# Reading a minibinder's interface with Lsr2

The starting design is a 78-residue helical minibinder with no reliably predicted position on its target, the Lsr2 protein of Actinomycetes.

Target sequence, which may be a single domain: MIVQLSADSAHVAEPDDCARLHVTTSLPADAVDGALRGAGIGRLDAEDALLDLEVLRTRARAGAREPDWDEKWTKMIDYARSKGWVTPDDGAVRAHVEYGADR

Starting design: SIRRERREFEARVDSLLDYIYELRRELARRGDTSFDDELFMIEIALEMSKREGPADDQLDELMAELRRIEATIRARAQ

Structure prediction before any mutation:
């Protein structure tokens, strides 16, 4: 799934794709933290997004169509946890931020 | 250069993802779902490896696993 971040919103595209998770944006890097917080989906930590797991899950689930989505979501988050990408309180998941093509 | 190495690594990852796609197509033609979970876990590992940067030994291990799955599929077709 892809979190499409704009100045005032965060849309979860491809919510059925539970094999990948990242943020895409045309915003400059210095605007990303404010946009994540303003959209209520997370914050920036160094160069990565920390995405609120309950918010992300809720928004992704709303667009999901596949009957096994909940199982695939759990497998994706379990993998991320095994890599240390989930915060110790299980509140957020770390995701890469992609800034347009070939920057 | 670091940029060239990263692009080459990502191209290898994409090649392995294409290989998974072809294996899934063959399995779908046969109605065989027995590798769905294993292929999904390999797909997660490949996609997530892009954020960690070049890790050729990890890709070699994942490629070997895909080749094992393909060999099993082919054995079942005979």
């Amino acid at each position: 799934m892809i979190v499409q971040l704009s100045a005032d919103s965060a849309h979860v595209a491809e919510p059925d794709d539970c094999a990948r998770l990242h943020v895409t944006t045309s915003l400059p890097a210095d605007a990303v933290d404010g946009a994540l917080r303003g959209a209520g989906i997370g914050r920036l930590d160094a160069e990565d997004a920390l995405l609120d797991l309950e918010v992300l899950r809720t928004r992704a689930r709303a667009g999901a169509r596949e009957p096994d989505w909940d199982e695939k979501w759990t497998k994706m988050i379990d993998y991320a946890r095994s890599k240390g990408w989930v915060t110790p309180d299980d509140g957020a998941v770390r995701a890469h931020v992609e800034y347009g093509a070939d920057r | 250069s670091i940029r060239r190495e990263r692009r080459e690594f990502e191209a290898r990852v994409d090649s392995l993802l294409d290989y998974i796609y072809e294996l899934r197509r063959e399995l779908a033609r046969r109605g065989d779902t027995s590798f769905d979970d294993e292929l999904f876990m390999i797909e997660i590992a490949l996609e997530m490896s892009k954020r960690e940067g070049p890790a050729d030994d990890q890709l070699d291990e994942l490629m070997a696993e895909l080749r094992r799955i393909e060999a099993t599929i082919r054995a079942r077709a005979q």

Every structure and every effect on binding here is computed, not measured. Each mutant is made from the best design so far, the incumbent, and compared with it.

## M48F

Is the M48F mutant predicted to bind worse than the starting design? No, it is far better, and it becomes the incumbent.

The binder now has a defined position, with Phe48, on its second helix, against target Arg20, Met76, Tyr79, Ala80 and Trp85. A rigid aromatic ring probably fills this largely hydrophobic patch better than flexible methionine.

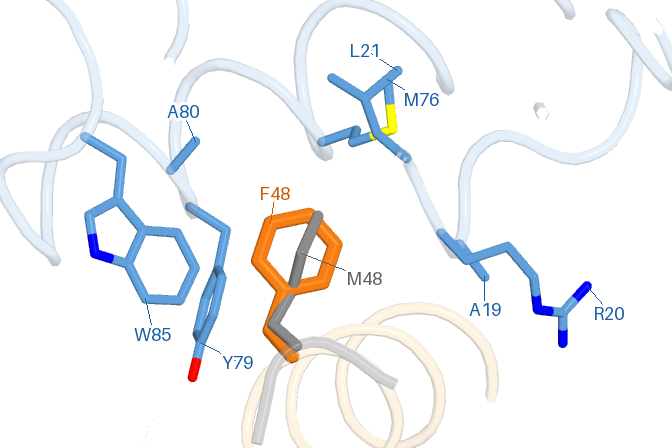
M48F, with the old side chain gray, the new one orange, and target residues including Met76, Tyr79 and Trp85 blue. Throughout, dashed lines are the polar contacts of just the one model drawn; the text follows the consensus of the predictions, so the two can differ.

## M41Y

Suppose M41Y were present: would predicted binding be poorer? Yes, far poorer.

Binder Met41 lies against target Lys75, but with tyrosine the binder has no dependable placement. The ring may be too bulky or stiff for this spot.

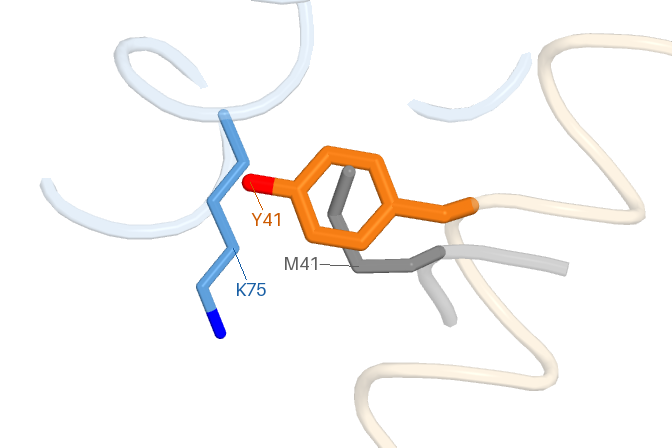
M41Y beside target Lys75.

## E43K

Would E43K disrupt modelled binding? Yes, severely.

Binder Glu43 touches target Ala19 and sits near the like charge of target Asp17. Reversing its charge looks attractive, yet the mutant has no clear binding position, a result these contacts do not explain.

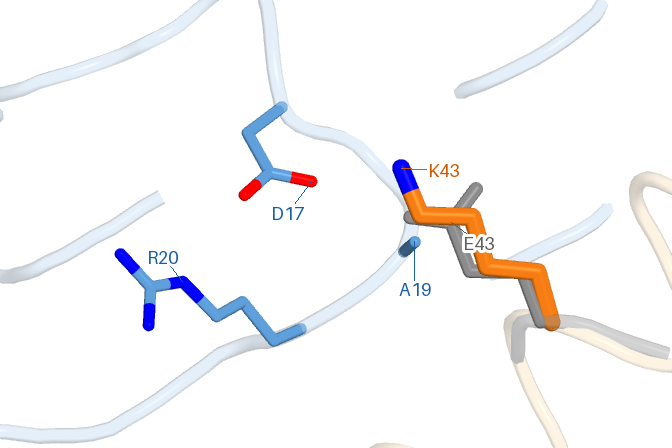
E43K with target Asp17, Ala19 and Arg20.

## I44W

Is the I44W mutant predicted to bind more strongly? No, it appears to bind far more weakly.

Binder Ile44, one helical turn from Phe48, nestles among target Ala19, Lys75, Met76 and Tyr79. Tryptophan leaves the docking uncertain, probably because it overfills that space.

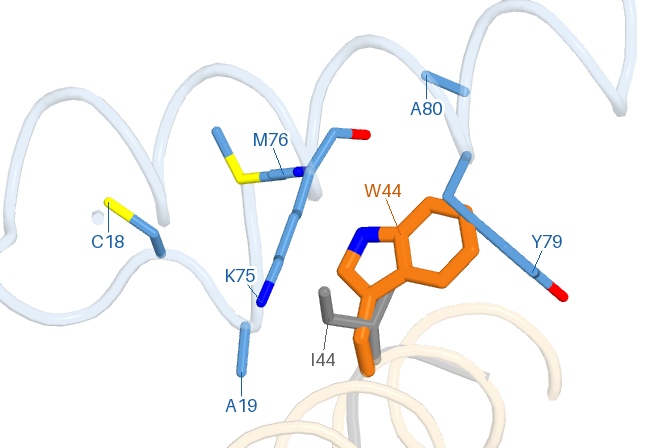
I44W laid onto the incumbent's pose, among target Ala19, Lys75, Met76 and Tyr79.

## R51E

Is the R51E mutant expected to bind worse than the incumbent? No, it is about equivalent, and the incumbent stays.

Binder Arg51 forms a salt bridge with target Asp48 and leans on Trp85. Glutamate instead touches target His96, with a backbone hydrogen bond to it, and approaches the like charge of Glu98. The salt bridge therefore seems replaceable.

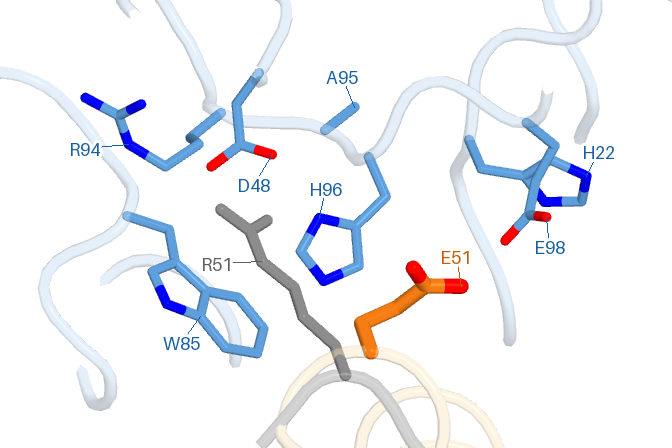
R51E with target Asp48, Trp85, His96 and Glu98.

## F40L and F48A

If F40L and F48A were both present, would the design be a poorer binder? Yes, it is predicted to be much poorer.

Binder Phe40 rests on target Cys18, Ala19, Lys72 and Lys75, while binder Phe48 covers the hydrophobic patch. Shrinking both leaves no convincing complex. Lost packing is the likely cause, though this pair cannot apportion the blame.

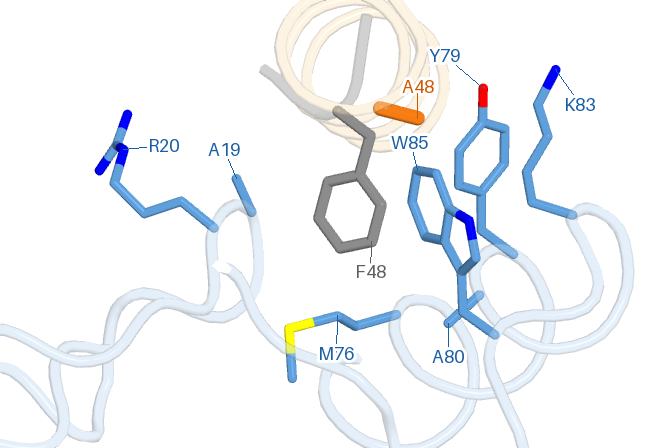
F48A laid onto the incumbent's pose, facing target Met76, Tyr79 and Trp85.

## F48H

Would F48H disrupt binding? Yes, the prediction worsens sharply.

Histidine keeps a ring where binder Phe48 meets target Met76, Tyr79 and Trp85, but the binder loses its settled position. This smaller, more polar ring presumably suits the hydrophobic surface poorly.

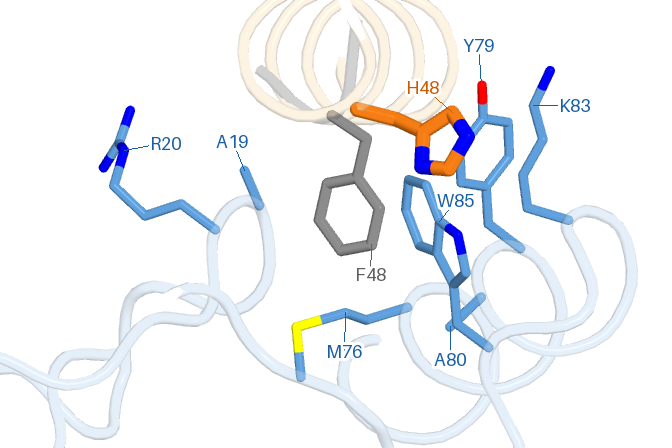
F48H overlaid on the incumbent's pose, near target Met76, Tyr79 and Trp85.

## F40R

Is the F40R mutant predicted to bind more tightly? No, far more weakly.

Binder Phe40 lies against target Lys72 and Lys75, whose hydrocarbon stems can support a ring. Arginine would bring a positive charge beside theirs, which may be why no reliable arrangement emerges.

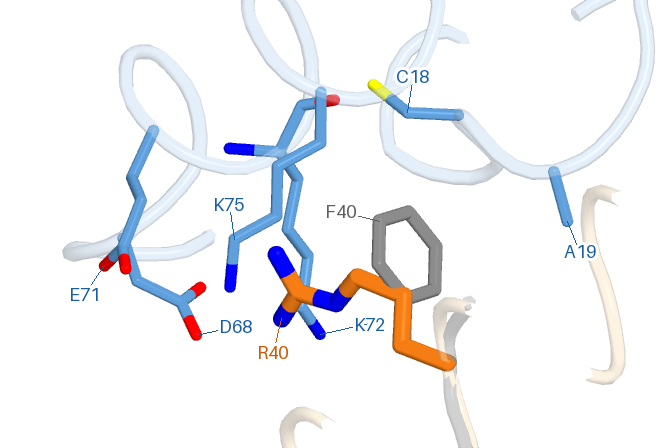
F40R laid onto the incumbent's pose, near target Cys18, Ala19, Lys72 and Lys75.

## F48V

Is the F48V mutant computed to bind worse than the incumbent? Yes, far worse.

Valine is hydrophobic, but probably too short to span target Met76, Tyr79 and Trp85 as phenylalanine does. The binder's placement becomes uncertain, suggesting that hydrophobicity alone is insufficient here.

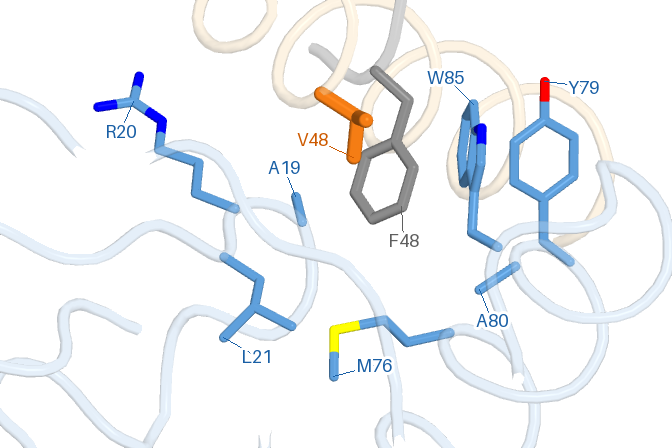
F48V facing target Met76, Tyr79, Ala80 and Trp85.

## I44Y

Suppose the binder carried I44Y: would predicted binding suffer? Yes, greatly.

The fit of binder Ile44 between target Ala19 and the helix bearing Met76 gives way to an ill-defined complex. Together with the tryptophan result, this suggests too little room for a large ring.

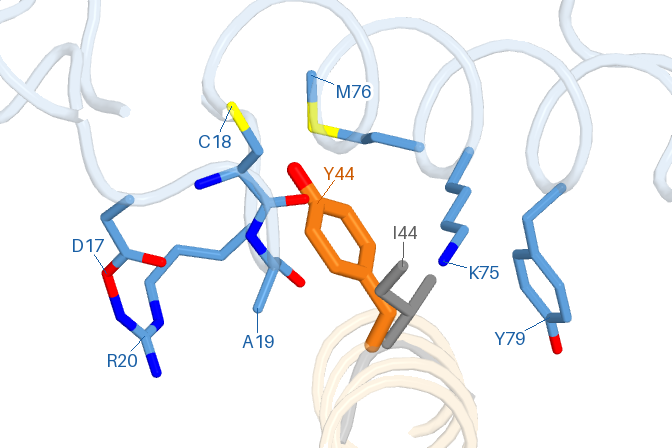
I44Y overlaid on the incumbent's pose, among target Ala19, Lys75, Met76 and Tyr79.

## F40W and E47Q

Would F40W with E47Q disrupt modelled binding? Yes, badly.

Binder Phe40 sits between the target's Cys18 loop and its Lys72 helix, and binder Glu47 touches target Ala19 and Arg20. The mutant has no trustworthy docking. Tryptophan may crowd its site, but neither substitution is tested alone.

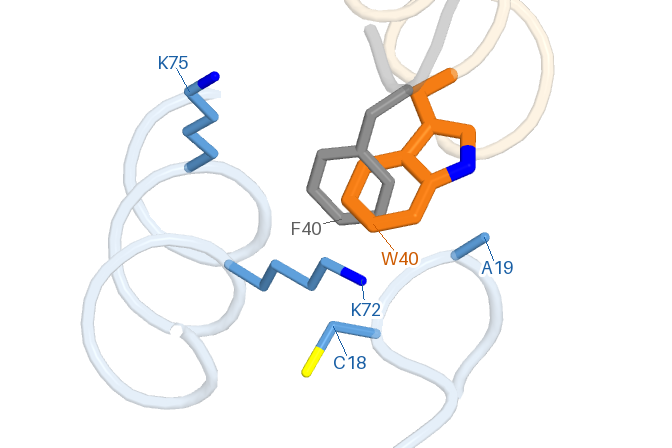
F40W with target Cys18, Ala19, Lys72 and Lys75.

## E52D

Is the E52D mutant predicted to bind more strongly? No, it appears comparable and is not kept.

Like binder Glu52, the shorter aspartate forms a salt bridge with target Lys83 and touches Trp85, so little changes.

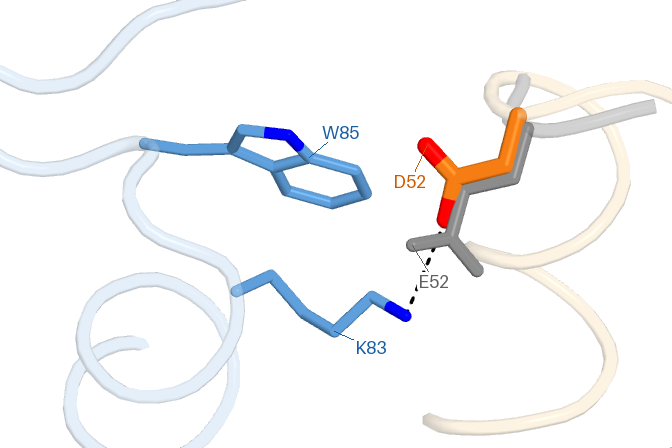
E52D beside target Lys83 and Trp85.

## E43L

Is the E43L mutant expected to bind worse than the incumbent? Yes, it is worse.

Leucine keeps the contact with target Ala19 and removes the like charge near Asp17, so the contacts do not account for the decline. Since lysine also fares poorly, the negative charge of binder Glu43 may help indirectly.

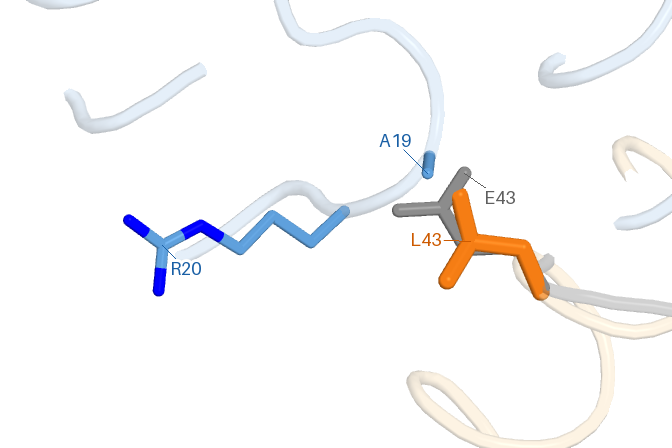
E43L beside target Ala19 and Arg20.

## D37Q

With D37Q present, would predicted binding be poorer? Yes, by a wide margin.

Binder Asp37 forms a salt bridge with target Lys75, despite the like charge of nearby Glu71. With neutral glutamine the binder cannot be placed reliably, suggesting that the attraction outweighs the repulsion.

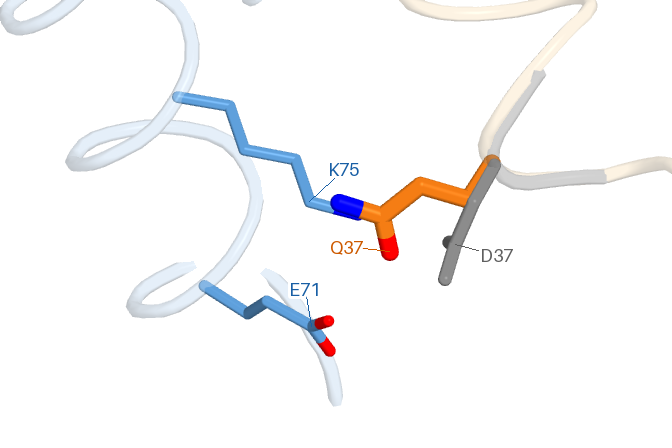
D37Q laid onto the incumbent's pose, near target Glu71 and Lys75.

## E47N

Would E47N disrupt binding? No, it enhances predicted binding and joins M48F in the incumbent.

Binder Glu47 simply rests against target Ala19 and Arg20. Asparagine keeps the Arg20 contact and hydrogen-bonds to the Ala19 backbone, while binder Arg51 gains a contact with target Ala95. The short amide seems well sized to pin the target loop.

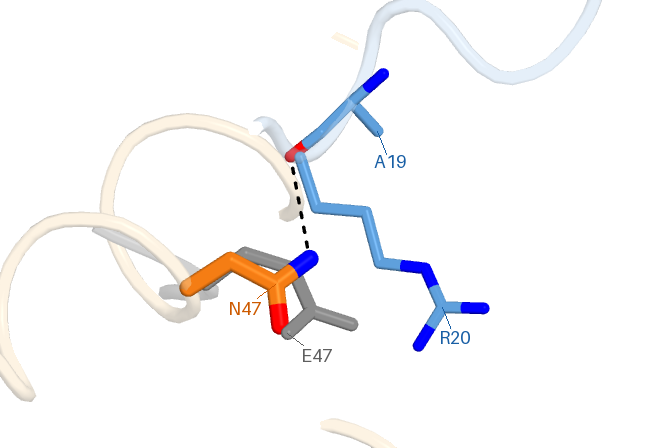
E47N with target Ala19 and Arg20.

## F40Y

Is the F40Y mutant predicted to bind more strongly? No, it appears far weaker.

Tyrosine retains phenylalanine's contacts with target Ala19, Lys72 and Lys75, and hydrogen-bonds to the Cys18 backbone. Binder Ile44 gains contact with target Lys75, and binder Phe48 loses target Ala80. These shifts do not clearly explain so large a drop, though burying a hydroxyl may cost more than its bond repays.

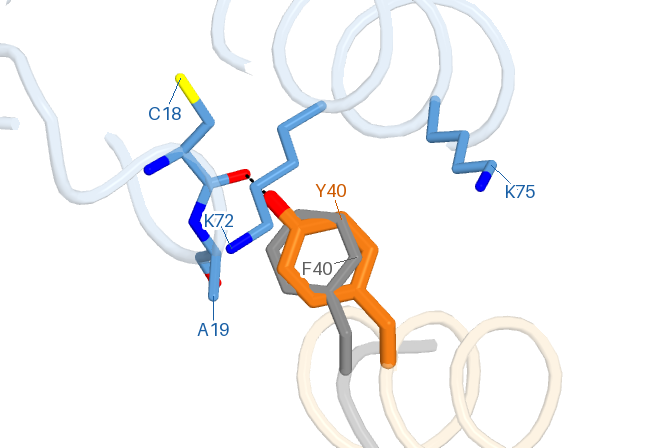
F40Y among target Cys18, Ala19, Lys72 and Lys75.

## E52P

Is the E52P mutant computed to bind worse than the incumbent? No, it is roughly equivalent, and it is not adopted.

Proline gives up glutamate's contacts with target Lys83 and Trp85 and makes no lasting ones itself. Binder Phe48 also loses target Ala80, while binder Arg51 loses both its salt bridge to target Asp48 and its closeness to the target's like-charged Arg94. Neither salt bridge appears essential.

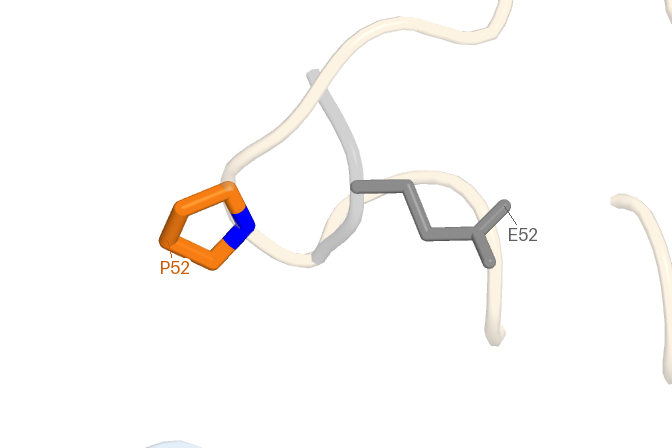
E52P with the old binder laid onto the new pose, and no target residue near enough to draw.

## R51L and E52L

Suppose R51L and E52L were present: would the design be a poorer binder? No, it is predicted to be a better one, and both enter the incumbent.

Binder Leu51 gives up arginine's salt bridge and its hydrogen bond to the target Arg94 backbone, and lies against target Asp48, Trp85, Arg94, Ala95 and His96. Binder Leu52 loses the bridge to target Lys83 but still touches Trp85. Elsewhere, binder Phe48 trades target Arg20 for Leu21, and binder Asp37 and Glu43 no longer sit near like charges. Hydrophobic cover around target Trp85 and less repulsion from Arg94 may both help, but neither leucine can be credited alone.

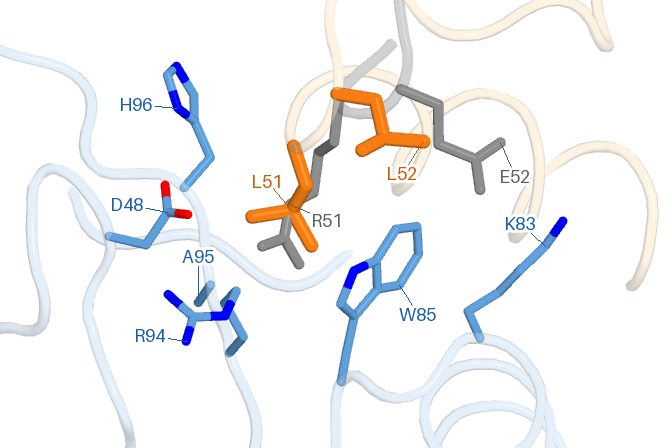
R51L and E52L with target Asp48, Lys83, Trp85, Arg94, Ala95 and His96.

## R6L

Would R6L disrupt binding? No, predicted binding looks undisturbed, and the incumbent stays.

Binder Arg6, on the first helix, only grazes target His96, and leucine makes no persistent contact. Binder Gln58 gains a hydrogen bond to target Tyr79, and binder Glu43 again nears target Asp17, with no evident net effect.

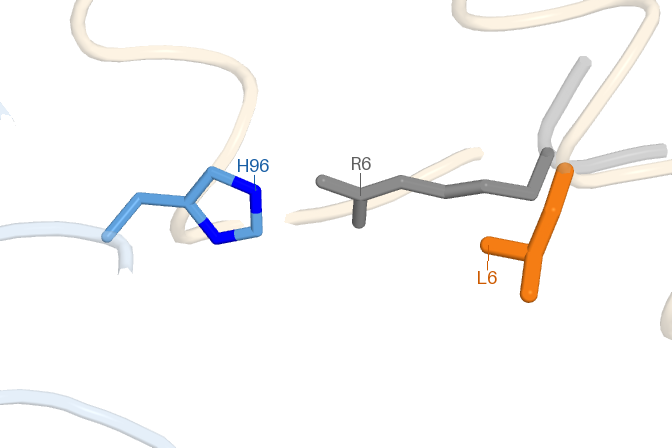
R6L near target His96.

## What Lsr2 wants from a binder

The best design overall carries M48F, E47N, R51L and E52L. It is predicted to bind far better than the start, through a confidently modelled interface.

Final design: SIRRERREFEARVDSLLDYIYELRRELARRGDTSFDDELFMIEIALNFSKLLGPADDQLDELMAELRRIEATIRARAQ

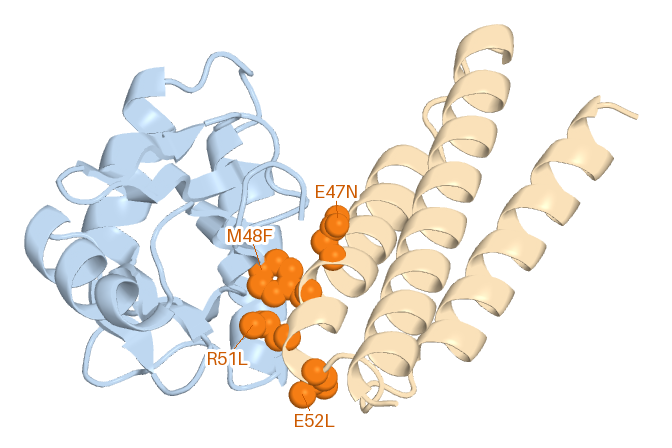
The final complex, with the target pale blue, the binder pale orange, and side chains that differ from the start as orange spheres.

The predictions favor an interface carried by the binder's second helix. Its core is Phe48 on the target patch of Met76, Tyr79 and Trp85, together with the binder's compact Ile44, flexible Met41 and nonpolar Phe40 ring. Around this core they favor binder Asp37 paired with target Lys75, binder Asn47 bonded to the target Ala19 backbone, and glutamate at binder position 43. Binder positions 51 and 52 are more tolerant and do best as a pair of leucines near target Trp85.

On the binder, the predictions argue against smaller or more polar residues at 48, large rings at 41 and 44, arginine or tyrosine at 40, and removing the acids at 37 and 43.